User: The target is a DUF2845 domain-containing protein: MNRRVSALLLCLSLDALHAEASSTYRCNSRLVSLDATTAEVRSKCGEPASSSMAGYKEIIDEYGYRQEVPVEEWVYGPNHGMLHFLRFEGSRLRQIDSQRGN

The starting minibinder is: DIKEFLKSLGFEEVKDEDGDPVLIRRLKDKNGNELVLAFYIDKNGTIVFEVAYIKNGEIERMKAYLLDDDYGLPPTEEDIKKAIKEALEFFKSQ

A model of the two together, with the target as the first chain:
Amino acid sequence: MNRRVSALLLCLSLDALHAEASSTYRCNSRLVSLDATTAEVRSKCGEPASSSMAGYKEIIDEYGYRQEVPVEEWVYGPNHGMLHFLRFEGSRLRQIDSQRGN
Amino acid sequence: DIKEFLKSLGFEEVKDEDGDPVLIRRLKDKNGNELVLAFYIDKNGTIVFEVAYIKNGEIERMKAYLLDDDYGLPPTEEDIKKAIKEALEFFKSQ
Repeated sequence: MNRRVSALLLCLSLDALHAEASSTYRCNSRLVSLDATTAEVRSKCGEPASSSMAGYKEIIDEYGYRQEVPVEEWVYGPNHGMLHFLRFEGSRLRQIDSQRGN
Repeated sequence: DIKEFLKSLGFEEVKDEDGDPVLIRRLKDKNGNELVLAFYIDKNGTIVFEVAYIKNGEIERMKAYLLDDDYGLPPTEEDIKKAIKEALEFFKSQ
């Protein structure tokens, strides 16, 4: 007997992850990756439905120095029933959090 | 070695479309809701962590973020454990 529940589960997992690829966000026919700038995201996806400053974060810059950078949160959607919360740190996209909305 | 550590935690290695490794683990609760955890590892050791909560066969929530790449180094095993713990806590709260 060769029915494999894990093969089905793996296929479902891959389809879900591929549809919402971890490093990208799809706005219409364009893709935005993690580490994209605010300018790139705005150019590809337009103005967010809302945006706010969420404070500051200490990071290590490309030269190894400690820096304080602004944190922004942008909201897009609903798109296909999903709201997309994009977190930028120092104008670079660090997190995409997508939730079922109404 | 982060890949071997994740395998020791029950993650399965697959390849993405570019041939890069992805470490995936799927969990179910008693109601059949699913949590999918994925670590995407690029050739530089940069890791993206993705968490998908699936209810009734549909994605209810999905979060993806760069895991500890501010230093140009791979995350530690402790960073990995913390990320998994937070995902599990989110799953319990649903």

Expert: All structures and binding outcomes here come from computational predictions, not measurements.

User: Binder Y65 rests against target Q95. Should I expect Y65P to boost binding?

Expert: No, expect a steep decline, with no reliable placement of the binder. Position 65 lies in binder strand 5, which pairs with a target strand through backbone hydrogen bonds. Proline lacks an amide hydrogen and restricts the backbone, so it probably distorts that strand.

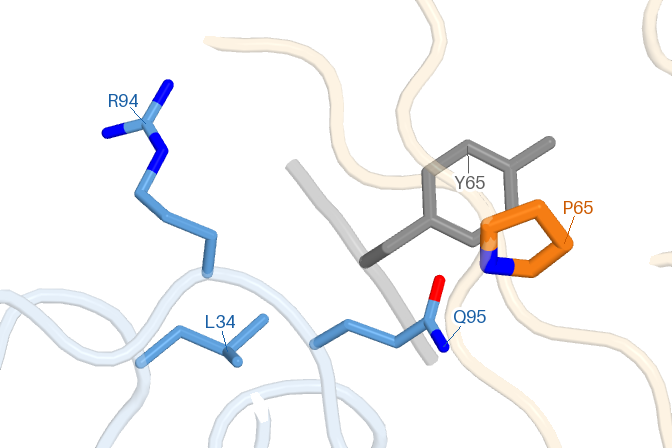
Y65P is overlaid on the earlier pose near target L34, R94 and Q95, with the old side chain gray, the new one orange and target residues blue. In every panel, a dashed line is a polar contact in that particular model; some don't hold up in repeat predictions, and the text doesn't count them.

User: On the same strand, R61 forms a salt bridge with target D97 and touches Q99. How does R61P alter recognition of the target?

Expert: Predicted recognition worsens sharply, again without a dependable pose. Proline removes the positive charge and probably disturbs the strand pairing too.

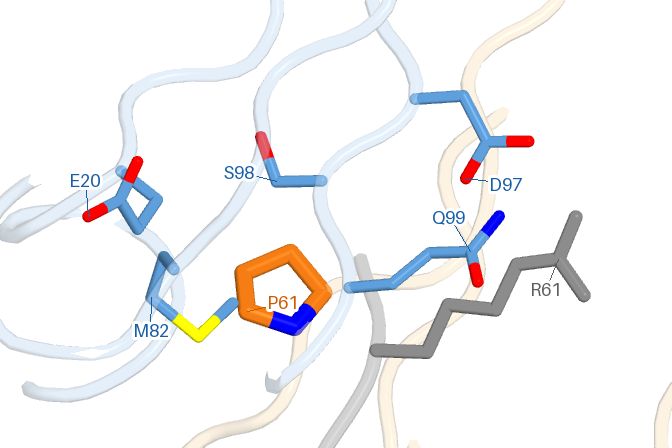
R61P is overlaid on the earlier pose beside target D97, S98 and Q99.

User: Binder A64 pairs its backbone with target I96. Is the A64G variant worse at binding than the baseline?

Expert: Yes, it is predicted to be far worse, and no convincing complex emerges. Glycine can make the same backbone bonds, but its flexibility likely destabilises the strand.

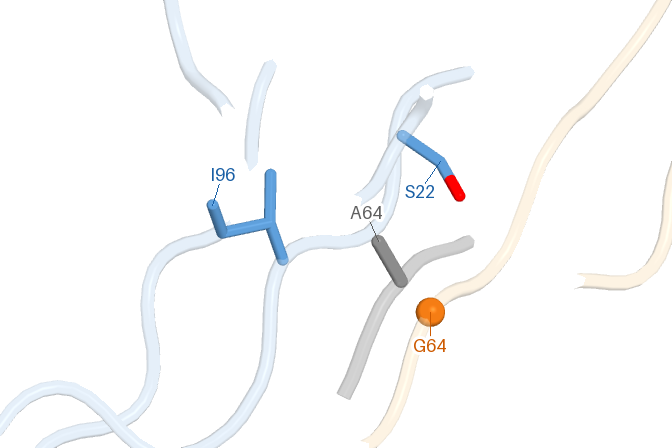
A64G is shown with target S22 and I96.

User: E50 in binder strand 4 touches target S22, while loop residue L73 has no lasting contact. Does E50N with L73R compromise binding?

Expert: No, it is a predicted improvement, and both edits enter the baseline. Neither new side chain holds a steady contact, but the binder shifts and its L66 gains packing against target D35. Reducing the binder's negative charge may suit nearby target carboxylates, though neither edit can be credited alone.

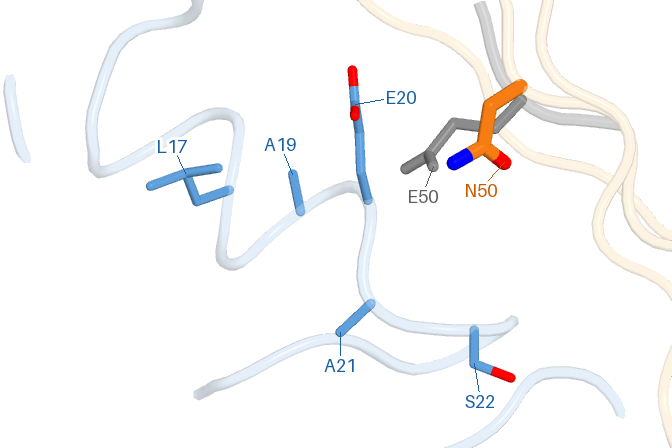
E50N is shown near target E20, A21 and S22.

User: Binder loop residue Y71 lies against target I59, I60 and D61. Is the Y71R variant a tighter or looser binder than the baseline?

Expert: Neither; predicted affinity is about the same, so Y71 stays. Arginine only grazes target I60, but the pose changes and binder D70 no longer sits near the like charge of target E89. That relief may offset the lost packing.

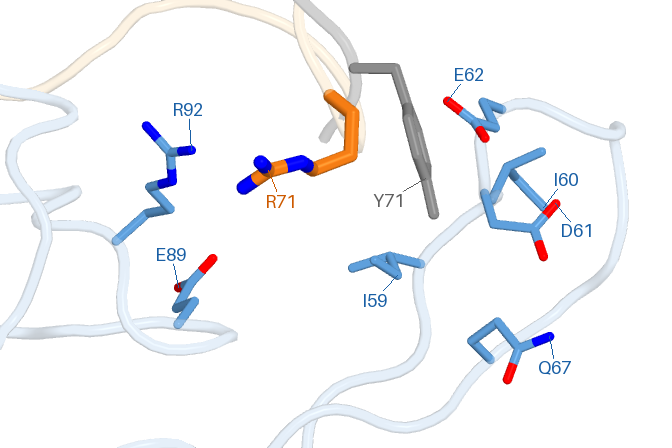
Y71R is shown with target I59, I60, D61 and E89.

User: Y40 in binder strand 3 touches target S22, R61 bridges to target D97, and Y65 meets target Q95. Should I expect Y40F, R61D and Y65F together to boost binding?

Expert: No, expect a large decline and no trustworthy pose. R61D is a plausible cause, since it puts a negative charge opposite target D97. The two tyrosines also lose their hydroxyls, however, and the effects cannot be separated.

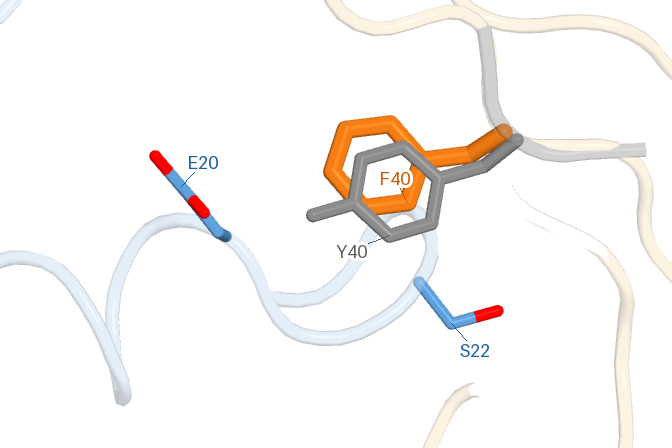
Y40F is overlaid on the earlier pose near target E20 and S22.

User: How does Y40K alone, replacing the ring that lies against target S22, alter recognition?

Expert: Modelled recognition improves, and Y40K joins the baseline. Lysine just brushes target S23, but the binder repositions and its R73 hydrogen-bonds to the backbone of target I60 and D61. The benefit may be indirect, with a slimmer, flexible side chain letting the binder settle better.

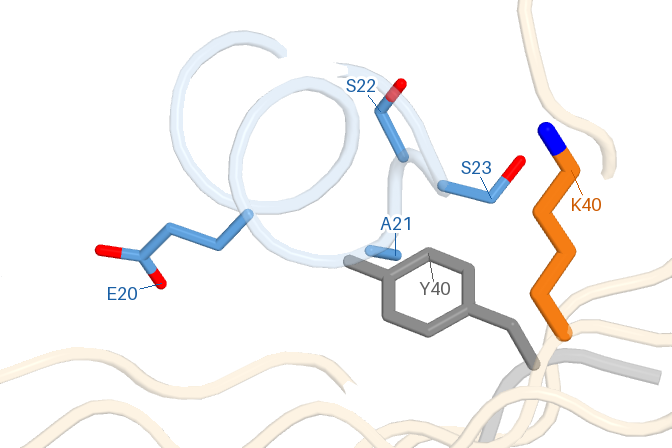
Y40K is shown with target E20, A21, S22 and S23.

User: Binder I59 makes a backbone hydrogen bond to target R100, R61 pairs with target D97, and R73 has those new bonds. Is the I59K, R61I, R73Q variant worse than the baseline?

Expert: Yes, far worse in the prediction. K59 keeps the bond and reaches target A19, but I61 loses the salt bridge and Q73 has no stable partner. The binder shifts, and its D68 and D70 release target R94. These losses probably outweigh gains such as a salt bridge from binder E60 to target R100.

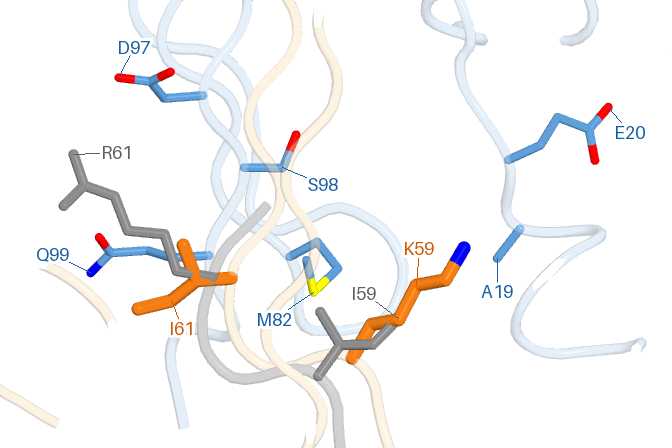
I59K and R61I are shown near target A19, D97, S98 and Q99.

User: Does Y71I, replacing the ring that spans target I59, I60 and D61, compromise binding?

Expert: Yes, computed binding suffers. Isoleucine reaches only target I60. Binder D68 and D70 lose their bonds to target R94, and R73 loses its bond to target I60. The short, branched side chain may support this loop less well than tyrosine.

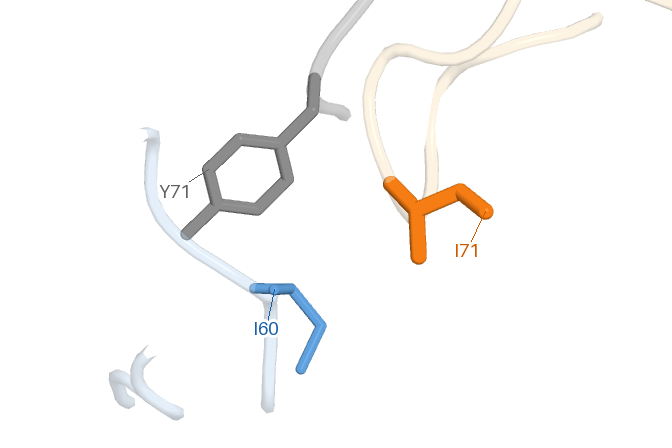
Y71I is shown beside target I60, with the old binder overlaid on the new pose.

User: D16 in binder strand 1 has no regular contact, while Y71 covers that same patch. Does D16Y with Y71N make a tighter or looser binder?

Expert: Looser, by prediction. Y16 skims target E20, and N71 hydrogen-bonds to the backbone of target I60, but binder R73 loses its own bond there. One polar contact seems a poor substitute for the ring's packing, although D16Y may contribute.

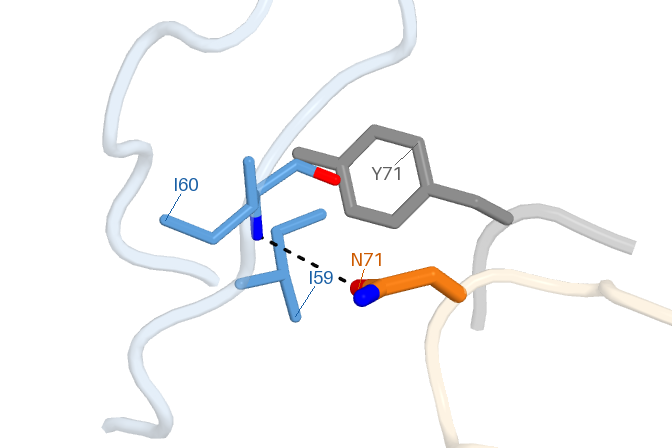
Y71N is shown by target I59 and I60, with the old binder overlaid on the new pose.

User: V48 in binder strand 4 contacts target L34. Should I expect a boost from V48F plus Y71W, which enlarges the ring over target I59 to D61?

Expert: No, expect a decline. F48 keeps target L34 and adds S23, but W71 retains only target I59, and binder R73 loses both backbone bonds. Tryptophan may fit the loop poorly, though the bulk at position 48 could also matter.

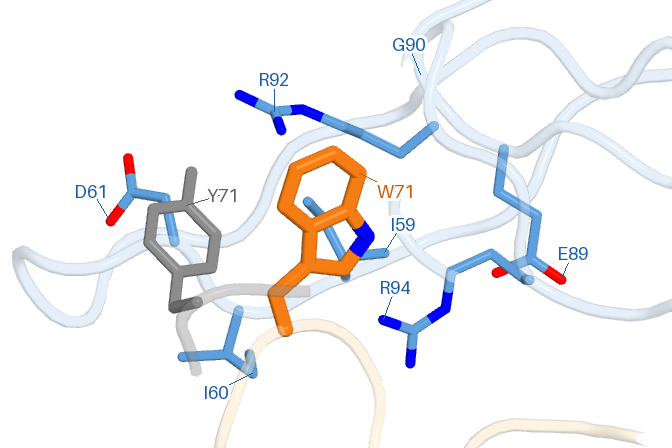
Y71W is shown with target I59, I60, D61 and R94.

User: Binder I59 bonds to target R100, K63 lies against target Q95 and D97, and D68 makes a backbone bond to target R94. How do I59Y, K63H and D68E alter recognition?

Expert: Predicted recognition is essentially unchanged, so the baseline stands. Y59 adds packing against target A19 and E20 and a hydrogen bond to the latter, while H63 bonds to target Q95. However, E68 approaches negatively charged target E89, and binder D70 loses its salt bridge to target R94. Gains and losses plausibly cancel.

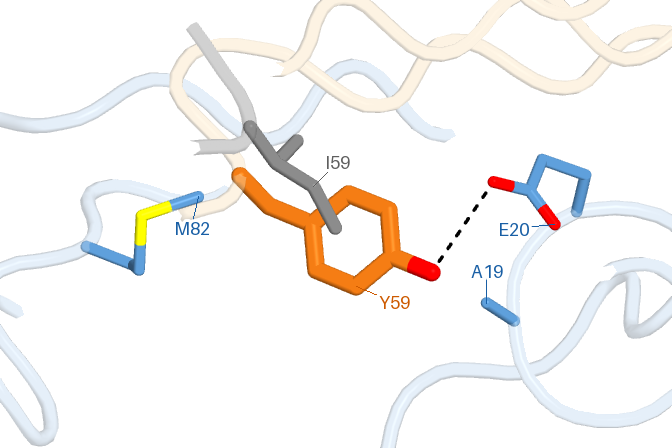
I59Y is shown near target A19, E20 and M82.

User: Binder M62 pairs its backbone with target S98, and D68 bonds to target R94. D70 bridges to target K57 and R94 but sits near E89. Is the M62H, D68E, D70E variant worse at binding?

Expert: No, it is predicted to be better, and all three edits enter the baseline. H62 keeps the pairing and adds a hydrogen bond to the backbone of target E20, while E68 and E70 make only glancing contacts. In the shifted pose, binder V14 and V22 meet target L17, and R26 forms a salt bridge with target E20. Histidine's polar ring may help anchor this helix, but its contribution is not isolated.

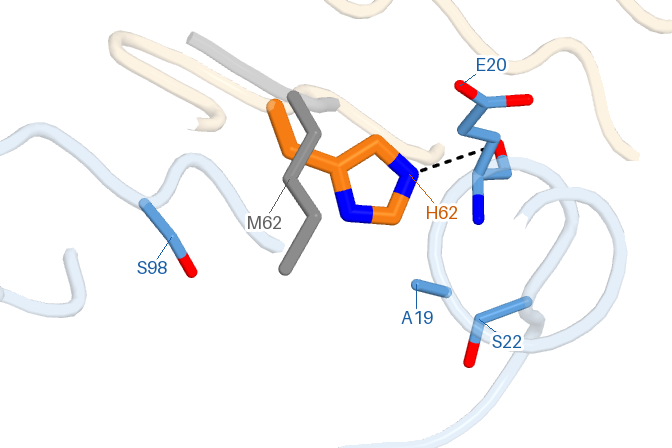
M62H is shown with target A19, E20, S22 and S98.

User: Binder E68 now only grazes target R94. Does E68W compromise binding?

Expert: Yes, modelled binding weakens. Tryptophan also hardly reaches R94, so its large surface probably gains little packing. Elsewhere, binder E34 comes near the like charge of target E20, and binder N50 gives way to I54 in packing against that residue. These contacts offer no clear explanation.

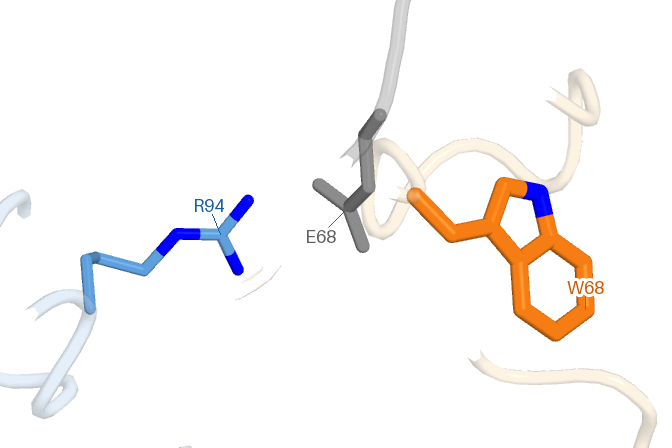
E68W is shown beside target R94.

User: K15 in binder strand 1 brushes target L17, and R26 in strand 2 bridges to target E20. Is the K15A, R26Y variant tighter or looser than the baseline?

Expert: It is expected to be looser. Neither new residue keeps a target contact. Binder V14 and V22 also lose target L17, and V36 loses target E20. A poorer grip on this helix is the likely reason, and either edit could be responsible.

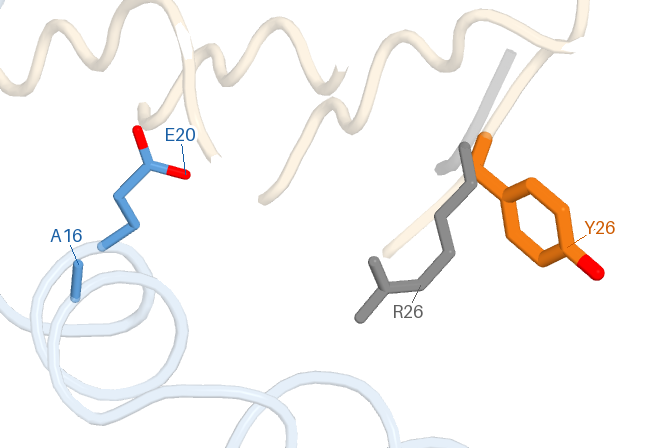
R26Y is shown near target A16 and E20.

User: Binder R61 bridges to target D97, H62 bonds to target E20 and S98, and L66 sits against target L34 and R94. Should I expect R61N, H62N and L66W to boost binding?

Expert: No, expect a large drop. Backbone pairing survives at 62 and 66, and W66 touches target L34, D35 and R94. But the D97 salt bridge and the bond to E20 disappear, as does the packing of binder V14 and V22 against target L17. Strand pairing alone appears insufficient.

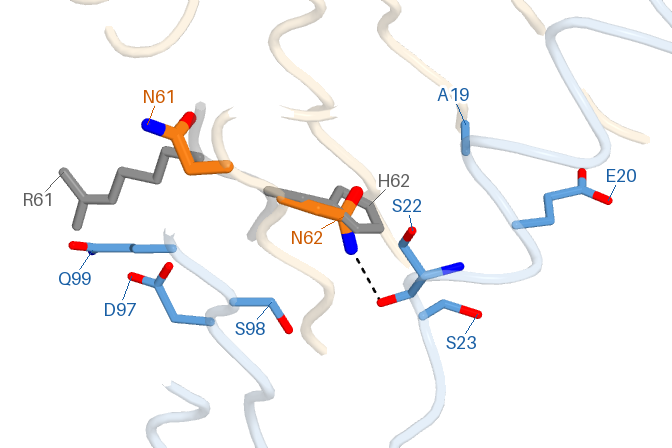
H62N and R61N are shown with target E20, D97, S98 and Q99.

User: I54 in binder strand 4 lightly touches target E20. How does I54A alter recognition?

Expert: Computed recognition stays about the same, and the baseline keeps I54. Alanine has no lasting contact. The binder shifts, losing the salt bridge from R26 to target E20, while its Y71 gains target E58 and I59. Both the isoleucine and that bridge therefore seem replaceable.

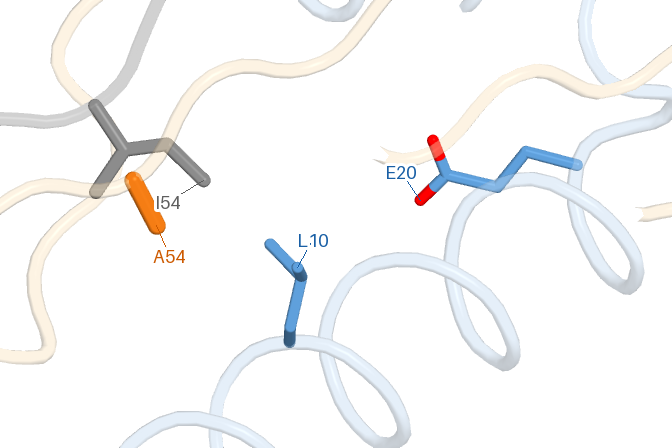
I54A is shown near target L10 and E20.

User: Which design comes out best overall?

Expert: The variant carrying Y40K, E50N, M62H, D68E, D70E and L73R ranks far above the start in predicted binding, with a confidently modelled interface: DIKEFLKSLGFEEVKDEDGDPVLIRRLKDKNGNELVLAFKIDKNGTIVFNVAYIKNGEIERHKAYLLEDEYGRPPTEEDIKKAIKEALEFFKSQ

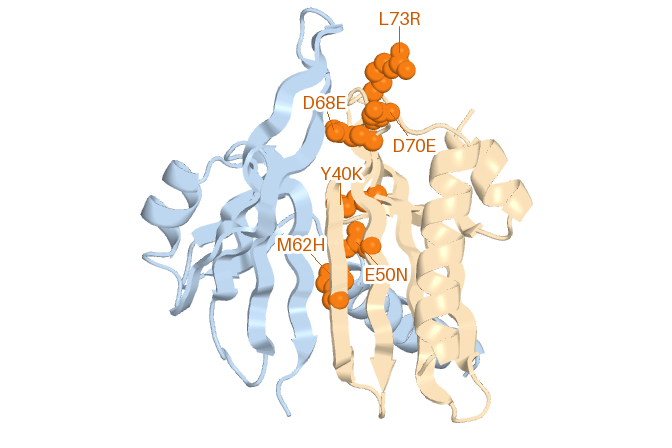
The whole final complex shows the target in pale blue and the binder in pale orange, with side chains that differ from the start as orange spheres.

User: What does this target want from a binder?

Expert: The predictions favor an intact strand, with binder E60, H62, A64 and L66 pairing with the backbone of target R100, S98, I96 and R94. They favor arginine at 61, opposite target D97. Every variant replacing it fares far worse, although each also brings proline or other edits.

Around that strand, the preferred design sets hydrophobic V48 and L66 against target L34, and V14 and V22 against target L17. Polar K40, N50 and H62 meet the target stretch from E20 to S22; of the retained edits, only Y40K shows its benefit alone. Tyrosine suits binder position 71, against target I60, with arginine comparable on an earlier baseline.

The predictions argue against proline or glycine in the pairing strand, isoleucine at 71 and tryptophan at 68. Asparagine and tryptophan at 71 also look unfavorable, with less certainty because each comes with a second edit.